Variants of a nanobody against an HNH endonuclease

The target was an HNH endonuclease: MDQEGLMFPKTQKKRKKRMKHPRSILHEKNGTCYLCMLLDGNHKKHLLLDEHHIFGGPNRMHSEETGLKVWLCLDHHTMGTLAVHRCPDTMRLMHRIGQQEYEKTHSRQQFIEIFGKSYL

The starting nanobody, numbered sequentially rather than by an antibody scheme, was: QLQLVESGGGLVQPGGSLRLSCEASGFVDEIDYNGWYRQAPGKQRELVAFILGAGPTFYADSVKGRFTISRDNAKNTVYLQMNSLRPEDTAIYYCAATADVRGRRDMYWGKGTPVTVSS

The predicted pose of the binder on its target:
């Protein structure tokens, strides 16, 4: 009922929650793992995926607000040898891809102002 | 549609060199990045090398220092220079591109070019 358009007392909270998670500008949330696609050419659908922000730490909220995020399987998120959190080369690749996408519609200077440096 | 055509594969002795080419046509200005992938018999496809539209490159650890990816934008062609080839480099090599065509980002693949490194 709530998802079918009926109004309940919590509907006002739903309006505010709509802007909670901007869409990714890199990856559709469609069951695919971004790094399975990129590193293996594999578009298999996964039941469970972790959200990964391209720029982390102090920049995580900026990464969220700009849509610089992807979905990763456990193997590519944290556990495998090429996982973004275990392999510095994978992390660097993701930073560069994210900046390139952002700069399709923004300047290098705008990127640096938000994220503190250039990865390109 | 965006089309990718590989060439340059063949038979080569260990320690030898080959240069693969990948010519792109259709929607070439929409390519975000180009990559070379390979698939050996009985194995999953893997990334070999990658070049972003902005220029930076990325290489799998197994090929670093031996392979070089480059792009000639005037010819819409991506190259993979493969030096110091080893038998374990034997595979079908695929050119790929990620592009946003008509508002849909997708990965486009060539048909592959076989490379055999054998005595």
């Amino acid at each position: 009922m709530d998802q079918e358009g009926l109004m309940f007392p919590k509907t006002q909270k739903k309006r505010k929650k709509r802007m909670k998670h901007p869409r990714s500008i890199l990856h559709e949330k469609n069951g695919t793992c971004y790094l399975c696609m990129l590193l293996d050419g594999n578009h298999k659908k996964h039941l469970l995926l972790d959200e990964h922000h391209i720029f982390g730490g102090p920049n995580r909220m900026h990464s969220e607000e700009t849509g610089l995020k992807v979905w990763l399987c456990l193997d590519h998120h944290t556990m495998g040898t090429l996982a973004v959190h275990r392999c510095p080369d994978t992390m660097r690749l993701m930073h560069r891809i994210g900046q390139q996408e952002y700069e399709k519609t923004h300047s290098r200077q705008q990127f640096i102002e938000i994220f503190g440096k250039s990865y390109l | 549609q965006l089309q990718l055509v590989e060439s340059g594969g063949g038979l080569v002795q260990p320690g030898g060199s080959l240069r693969l080419s990948c010519e792109a046509s259709g929607f070439v200005d929409e390519i975000d990045y180009n990559g070379w992938y390979r698939q050996a018999p009985g194995k999953q496809r893997e990334l070999v090398a990658f070049i972003l539209g902005a220029g930076p490159t990325f290489y799998a650890d197994s090929v670093k220092g031996r392979f070089t990816i480059s792009r000639d934008n005037a010819k819409n062609t991506v190259y993979l220079q493969m030096n110091s080839l080893r038998p374990e480099d034997t595979a079908i090599y695929y050119c790929a591109a990620t592009a946003d065509v008509r508002g849909r980002r997708d990965m486009y693949w060539g048909k592959g070019t076989p490379v055999t490194v054998s005595s």

All structures and binding effects described here were computed, not measured.

Step 1 was Phe58→Tyr in the binder's CDR2, where the phenylalanine lay against Asp89 and Leu93 on a target helix. Introducing it greatly decreased the predicted affinity, and the starting design remained the running best. The variant could not be placed reliably on the target, so no contacts explained why an added hydroxyl cost so much in this sequence.

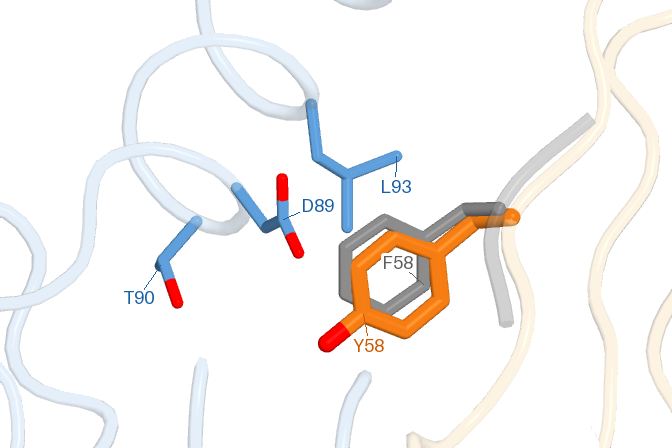
Phe58→Tyr beside target Asp89, Thr90 and Leu93, with the old side chain gray, the new one orange and target residues blue. In every panel, a dashed line is a polar contact in that particular model; the description keeps to bonds found in a majority of the models.

Step 2, Pro56→Met, replaced a CDR2 proline that rested on the target's Arg96 and Leu120. This form was predicted to grip the target less tightly and was dropped. Its binding position was uncertain, though a long, flexible methionine may have suited the site less well than a compact residue.

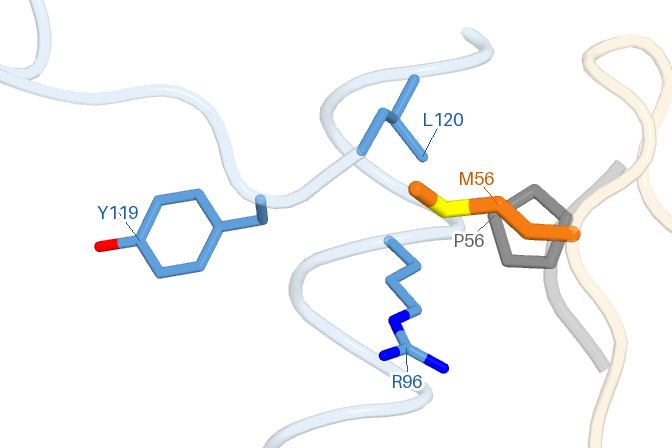
Pro56→Met beside target Arg96, Tyr119 and Leu120.

Step 3 was Gly53→Ala, at a CDR2 residue whose backbone hydrogen-bonded to the target's Gln100. Applied to the running best, it strongly favored binding in the model and was carried forward. The hydrogen bond persisted, while binder Tyr37, Leu52 and Ala54 gained packing against target Asp40, Ile97 and Gln100, respectively, and binder Phe50 left target Ile97. Glycine allows many backbone shapes, so adding a side chain probably steadied the loop against the helix.

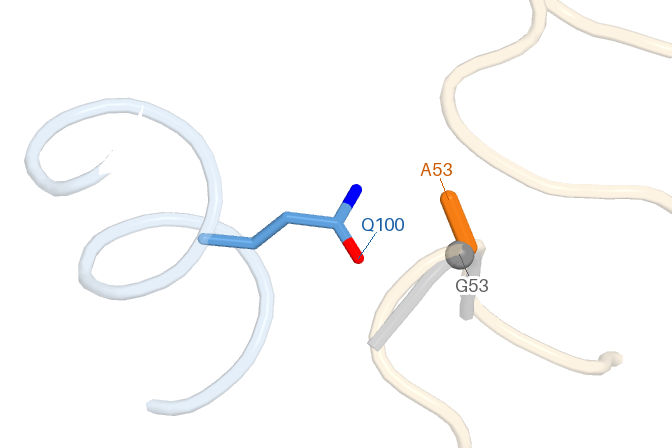
Gly53→Ala beside target Gln100.

Step 4 combined Leu52→Val + Pro56→Glu + Phe58→Val in CDR2. On the target, the leucine had touched Arg96 and Ile97, the proline Arg96 and Leu120, and the phenylalanine Asp89 and Leu93. Introducing the set sharply lowered the computed affinity, and it was discarded. No dependable complex emerged. The smaller valines may have covered too little of the helix, but no single mutation could be blamed.

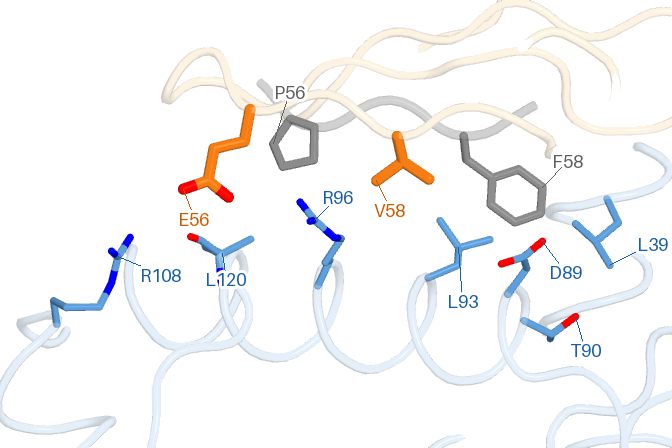
Phe58→Val and Pro56→Glu, with target residues including Asp89, Leu93, Arg96 and Leu120.

Step 5, Tyr33→Ile, changed a CDR1 residue that leaned on the target's Leu38. The isoleucine form was predicted to hold the target more tightly and became the running best. Ile33 reached both Leu38 and Ile97 of the target, while binder Leu52 gained target Gln100 and binder Arg105 gained target Leu26. Binder Asp61 also no longer sat near the like-charged target Asp89. The benefit may have come from these wider adjustments more than from isoleucine itself.

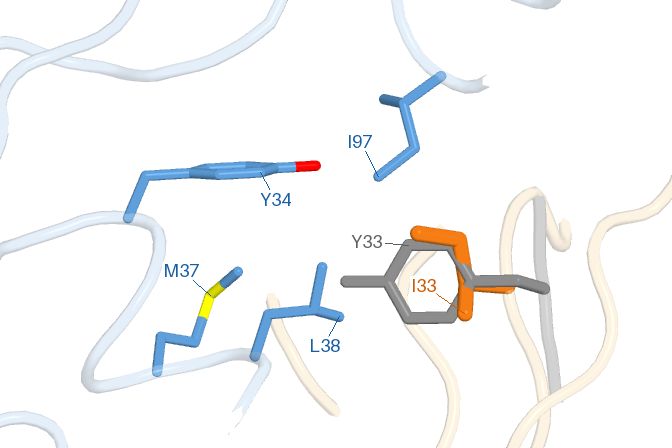
Tyr33→Ile beside target Tyr34, Met37, Leu38 and Ile97.

Step 6 was Ala53→Ser, where the alanine's backbone bonded to target Gln100. Applied to the running best, it was about binding-neutral in the prediction, so alanine stayed. Serine kept that bond and added its own to Gln100, and binder Arg104 met target Glu28. The new hydrogen bond perhaps only repaid the cost of taking polar groups out of water.

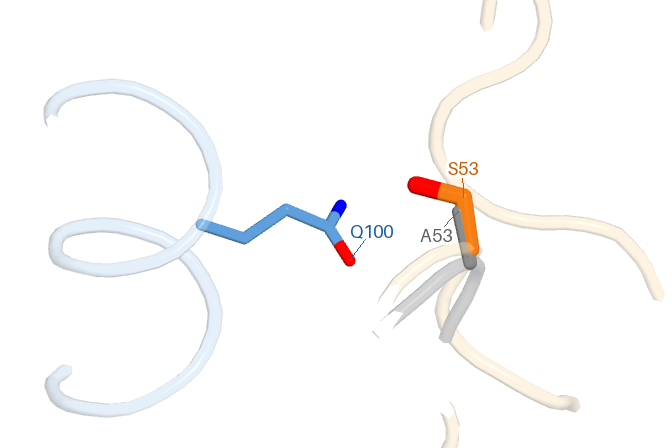
Ala53→Ser beside target Gln100.

Step 7 brought together Ile33→Asp + Ala54→Arg + Arg105→Leu. The isoleucine had contacted target Leu38 and Ile97, and the alanine target Gln100 and Leu120. The CDR3 arginine had hydrogen-bonded to the target's backbone at Ile25 and Leu26 and formed a salt bridge with its Glu101. These mutations greatly reduced the expected affinity and were not kept. With no trustworthy placement, the cause stayed open, although a charge against hydrophobic residues and a missing salt bridge were both plausible.

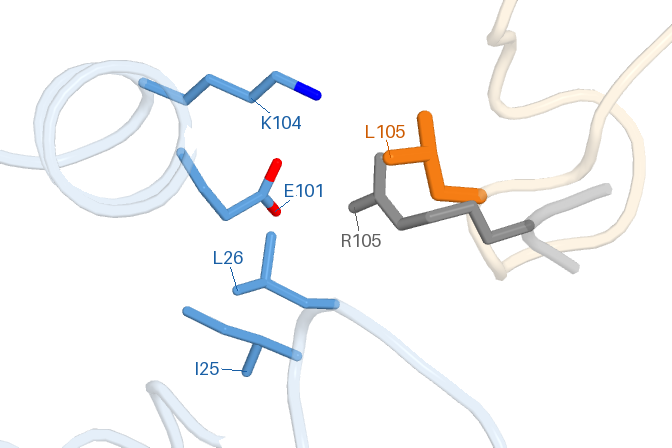
Arg105→Leu, laid onto the earlier design's pose, beside target Ile25, Leu26, Glu101 and Lys104.

Step 8 was Asn34→Thr + Phe50→Leu + Arg105→Lys. The asparagine had no lasting target contact, the phenylalanine sat on target Leu38 and Leu93, and the arginine linked the target's Ile25 and Leu26 with its Glu101. This form gripped more tightly in the model and became the running best. Thr34 still made no steady contact, and Leu50 kept both hydrophobic partners. Lys105 retained the salt bridge and lay against target Ile25 and Leu26 without the hydrogen bonds, while binder Arg104 gained a salt bridge to target Glu28. That pairing may have helped, but no mutation was tested alone.

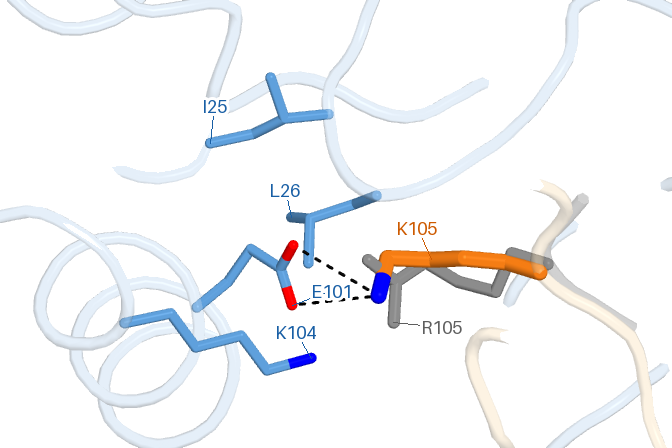
Arg105→Lys beside target Ile25, Leu26, Glu101 and Lys104.

Step 9, Arg104→Lys, altered the CDR3 residue now paired with target Glu28. Applied to the running best, it made little difference to predicted binding, and arginine stayed. The shorter lysine only grazed Glu28, suggesting that this salt bridge contributed little by itself.

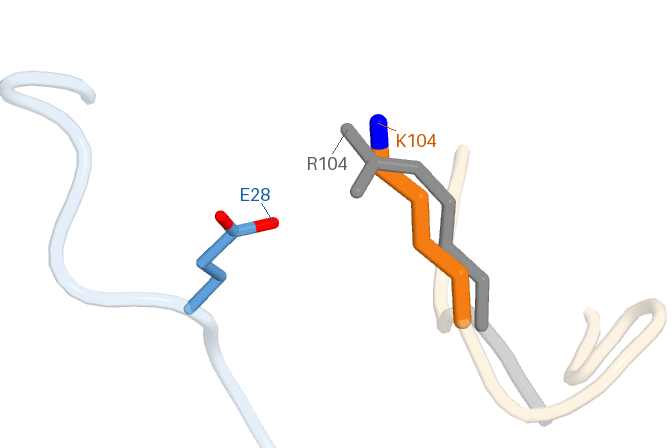
Arg104→Lys beside target Glu28.

Step 10, Ile33→Tyr, put the starting residue back where isoleucine touched target Leu38 and Ile97. Introducing it left the computed affinity essentially unchanged, so isoleucine was retained. Tyrosine kept both contacts and hydrogen-bonded to target Tyr34, but binder Met107 lost target Met37, and binder Trp109 lost its bond to target His43. These changes may have cancelled, and isoleucine's earlier advantage apparently depended on the surrounding sequence.

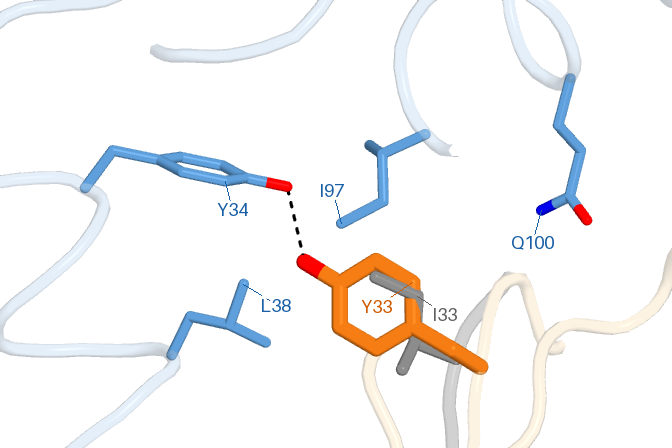
Ile33→Tyr beside target Tyr34, Leu38, Ile97 and Gln100.

Step 11, Asp32→Lys, reversed a CDR1 charge. The aspartate had paired with target Lys104, sat near the like-charged target Glu101 and bonded through its backbone to target Gln100. The lysine form was predicted to grip about as tightly and was not adopted. Lys32 kept the backbone bond, added a hydrogen bond to the backbone of target Ile25 and paired with target Glu101, but now faced the positive target Lys104. Binder Arg104 and Lys105 lost their salt bridges, so the reversal seemingly traded one set of attractions for another.

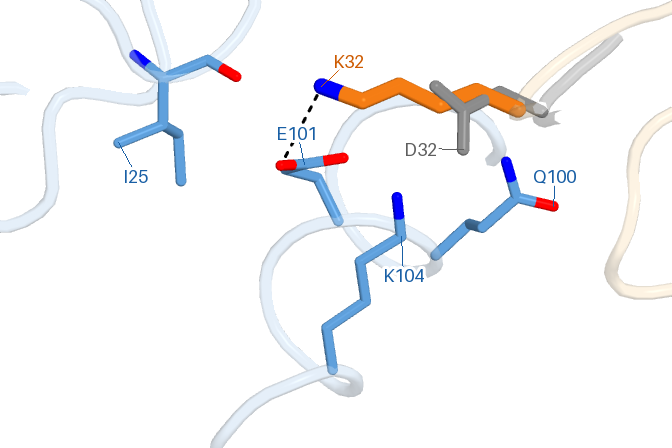
Asp32→Lys beside target Ile25, Gln100, Glu101 and Lys104.

Step 12 was Asp32→Leu + Ile33→Val + Asp100→Thr. Binder Asp32 had paired with target Lys104, Ile33 had spanned target Leu38 and Ile97, and Asp100 in CDR3 had no regular target partner. Applied to the running best, the set strongly disfavored modelled binding and was dropped. Leu32 kept only its backbone bond to target Gln100, Val33 scarcely reached target Leu38, and Thr100 found no partner. The binder shifted, and its framework Tyr37 lost hold of target Leu38. Looser packing there was a likely cause, though the individual effects could not be separated.

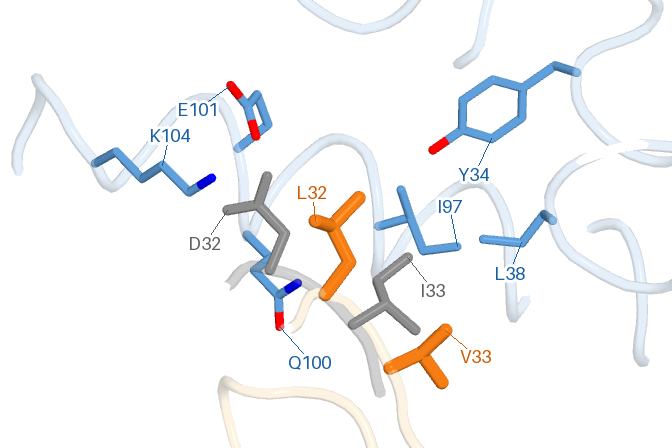
Asp32→Leu and Ile33→Val, with target residues including Leu38, Ile97, Gln100 and Lys104.

Step 13 combined Asp32→His + Leu52→Met + Lys105→Phe. The aspartate and lysine had formed salt bridges with target Lys104 and Glu101, respectively, and the leucine had lain across target Arg96, Ile97 and Gln100. Introducing the set cut the predicted affinity steeply, and the running best stood. His32 hydrogen-bonded to both charged target residues, Met52 kept leucine's partners, and Phe105 touched only target Leu26. Both salt bridges disappeared, as did that of binder Arg104, and losing them together may have been too costly.

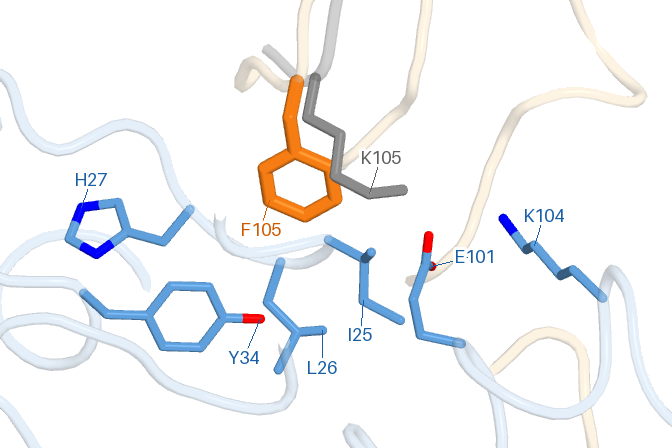
Lys105→Phe, with target residues including Ile25, Leu26, Glu101 and Lys104.

Step 14, Pro56→Asn, returned to the proline resting on target Arg96 and Leu120. This form was expected to grip about as tightly, and proline stayed. Asparagine kept only the Arg96 contact, which suggested that neither the ring nor its contact with Leu120 was essential here.

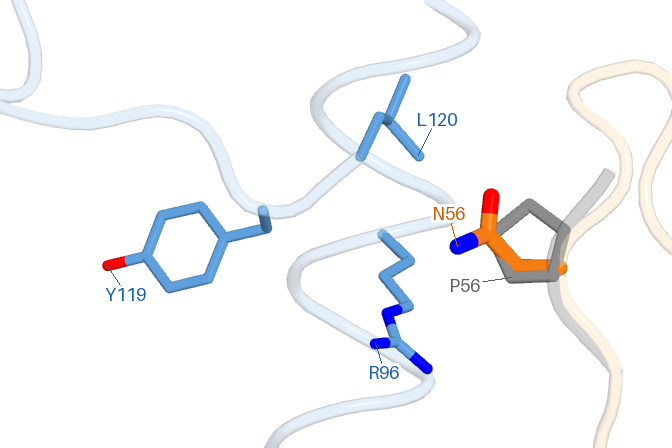
Pro56→Asn beside target Arg96, Tyr119 and Leu120.

Step 15 was Ala53→Asp, again at the backbone link to target Gln100. Applied to the running best, it was roughly neutral for computed binding and was not carried forward. The link survived. Alanine, serine and aspartate thus fared alike, consistent with the backbone mattering more than the choice of small side chain.

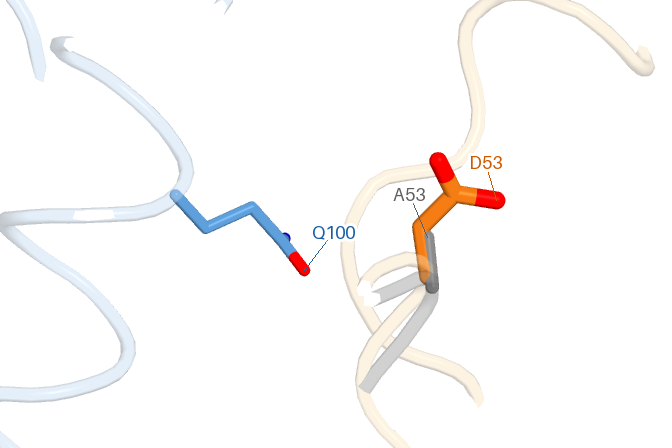
Ala53→Asp beside target Gln100.

Step 16 repeated Phe58→Tyr, with the phenylalanine now touching target Leu39 as well as Asp89 and Leu93. Introducing it left the predicted affinity about the same, and phenylalanine remained. Tyrosine kept the same partners. The mutations accumulated since step 1 may have made the interface secure enough to accommodate the hydroxyl.

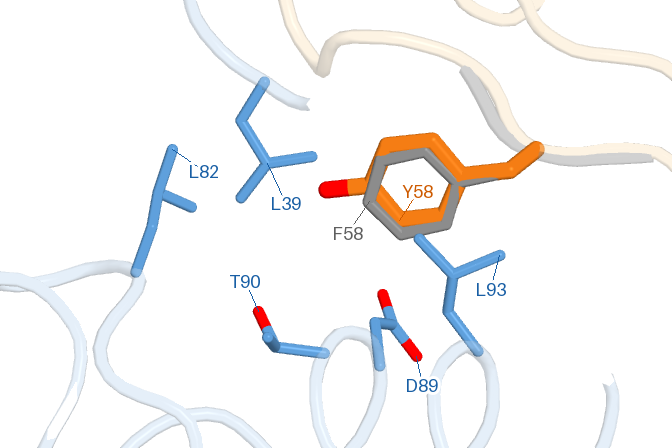
Phe58→Tyr, with target residues including Leu39, Asp89 and Leu93.

Step 17, Leu52→Asp, changed the residue lying across target Arg96, Ile97 and Gln100. The aspartate form was predicted to grip far less tightly and was discarded. No reliable binding position was found. Despite the nearby target arginine, a short, charged side chain probably could not replace leucine's nonpolar packing.

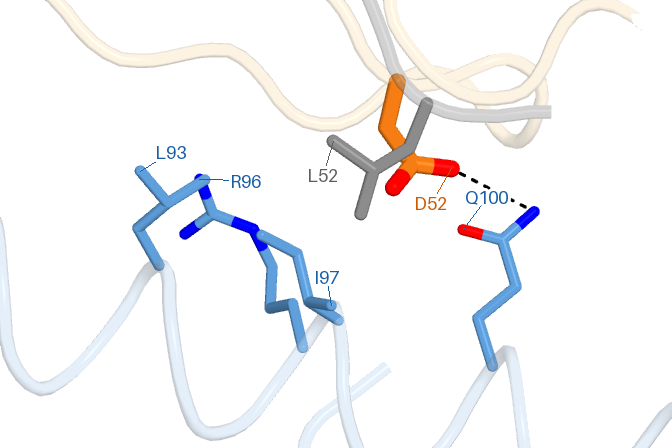
Leu52→Asp beside target Leu93, Arg96, Ile97 and Gln100.

The best design overall came from step 8 and was predicted to bind far better than the start. It carried Tyr33→Ile + Asn34→Thr + Phe50→Leu + Gly53→Ala + Arg105→Lys: QLQLVESGGGLVQPGGSLRLSCEASGFVDEIDITGWYRQAPGKQRELVALILAAGPTFYADSVKGRFTISRDNAKNTVYLQMNSLRPEDTAIYYCAATADVRGRKDMYWGKGTPVTVSS

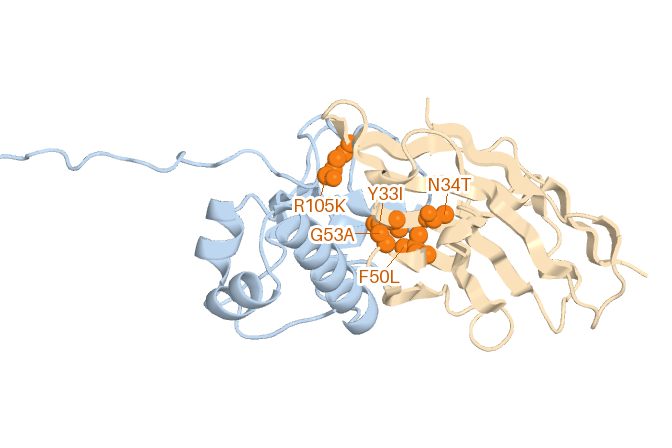
The final complex, with the target pale blue, the binder pale orange and side chains that differ from the start as orange spheres.

The predictions favored a binder that covered the target's Leu38, Leu39, Leu93 and Ile97 with sizeable hydrophobic side chains: isoleucine or tyrosine at binder position 33, leucine at 50 and 52, and an aromatic ring at 58, most dependably phenylalanine. Binder framework residues Tyr37 and Leu47 supported this patch. Target Gln100 was held by the binder's backbone at 32, 53 and 54, with a small residue other than glycine preferred at 53. At binder position 56, compact proline or asparagine served, whereas methionine fared worse in the starting sequence. Near target Glu101 and Lys104, the favored designs kept a charge of either sign at binder position 32 and a positive one at 105. The predictions argued against aspartate at 52 and, on the evidence of combined mutations only, against shrinking or charging the other hydrophobic residues or removing several salt bridges at once.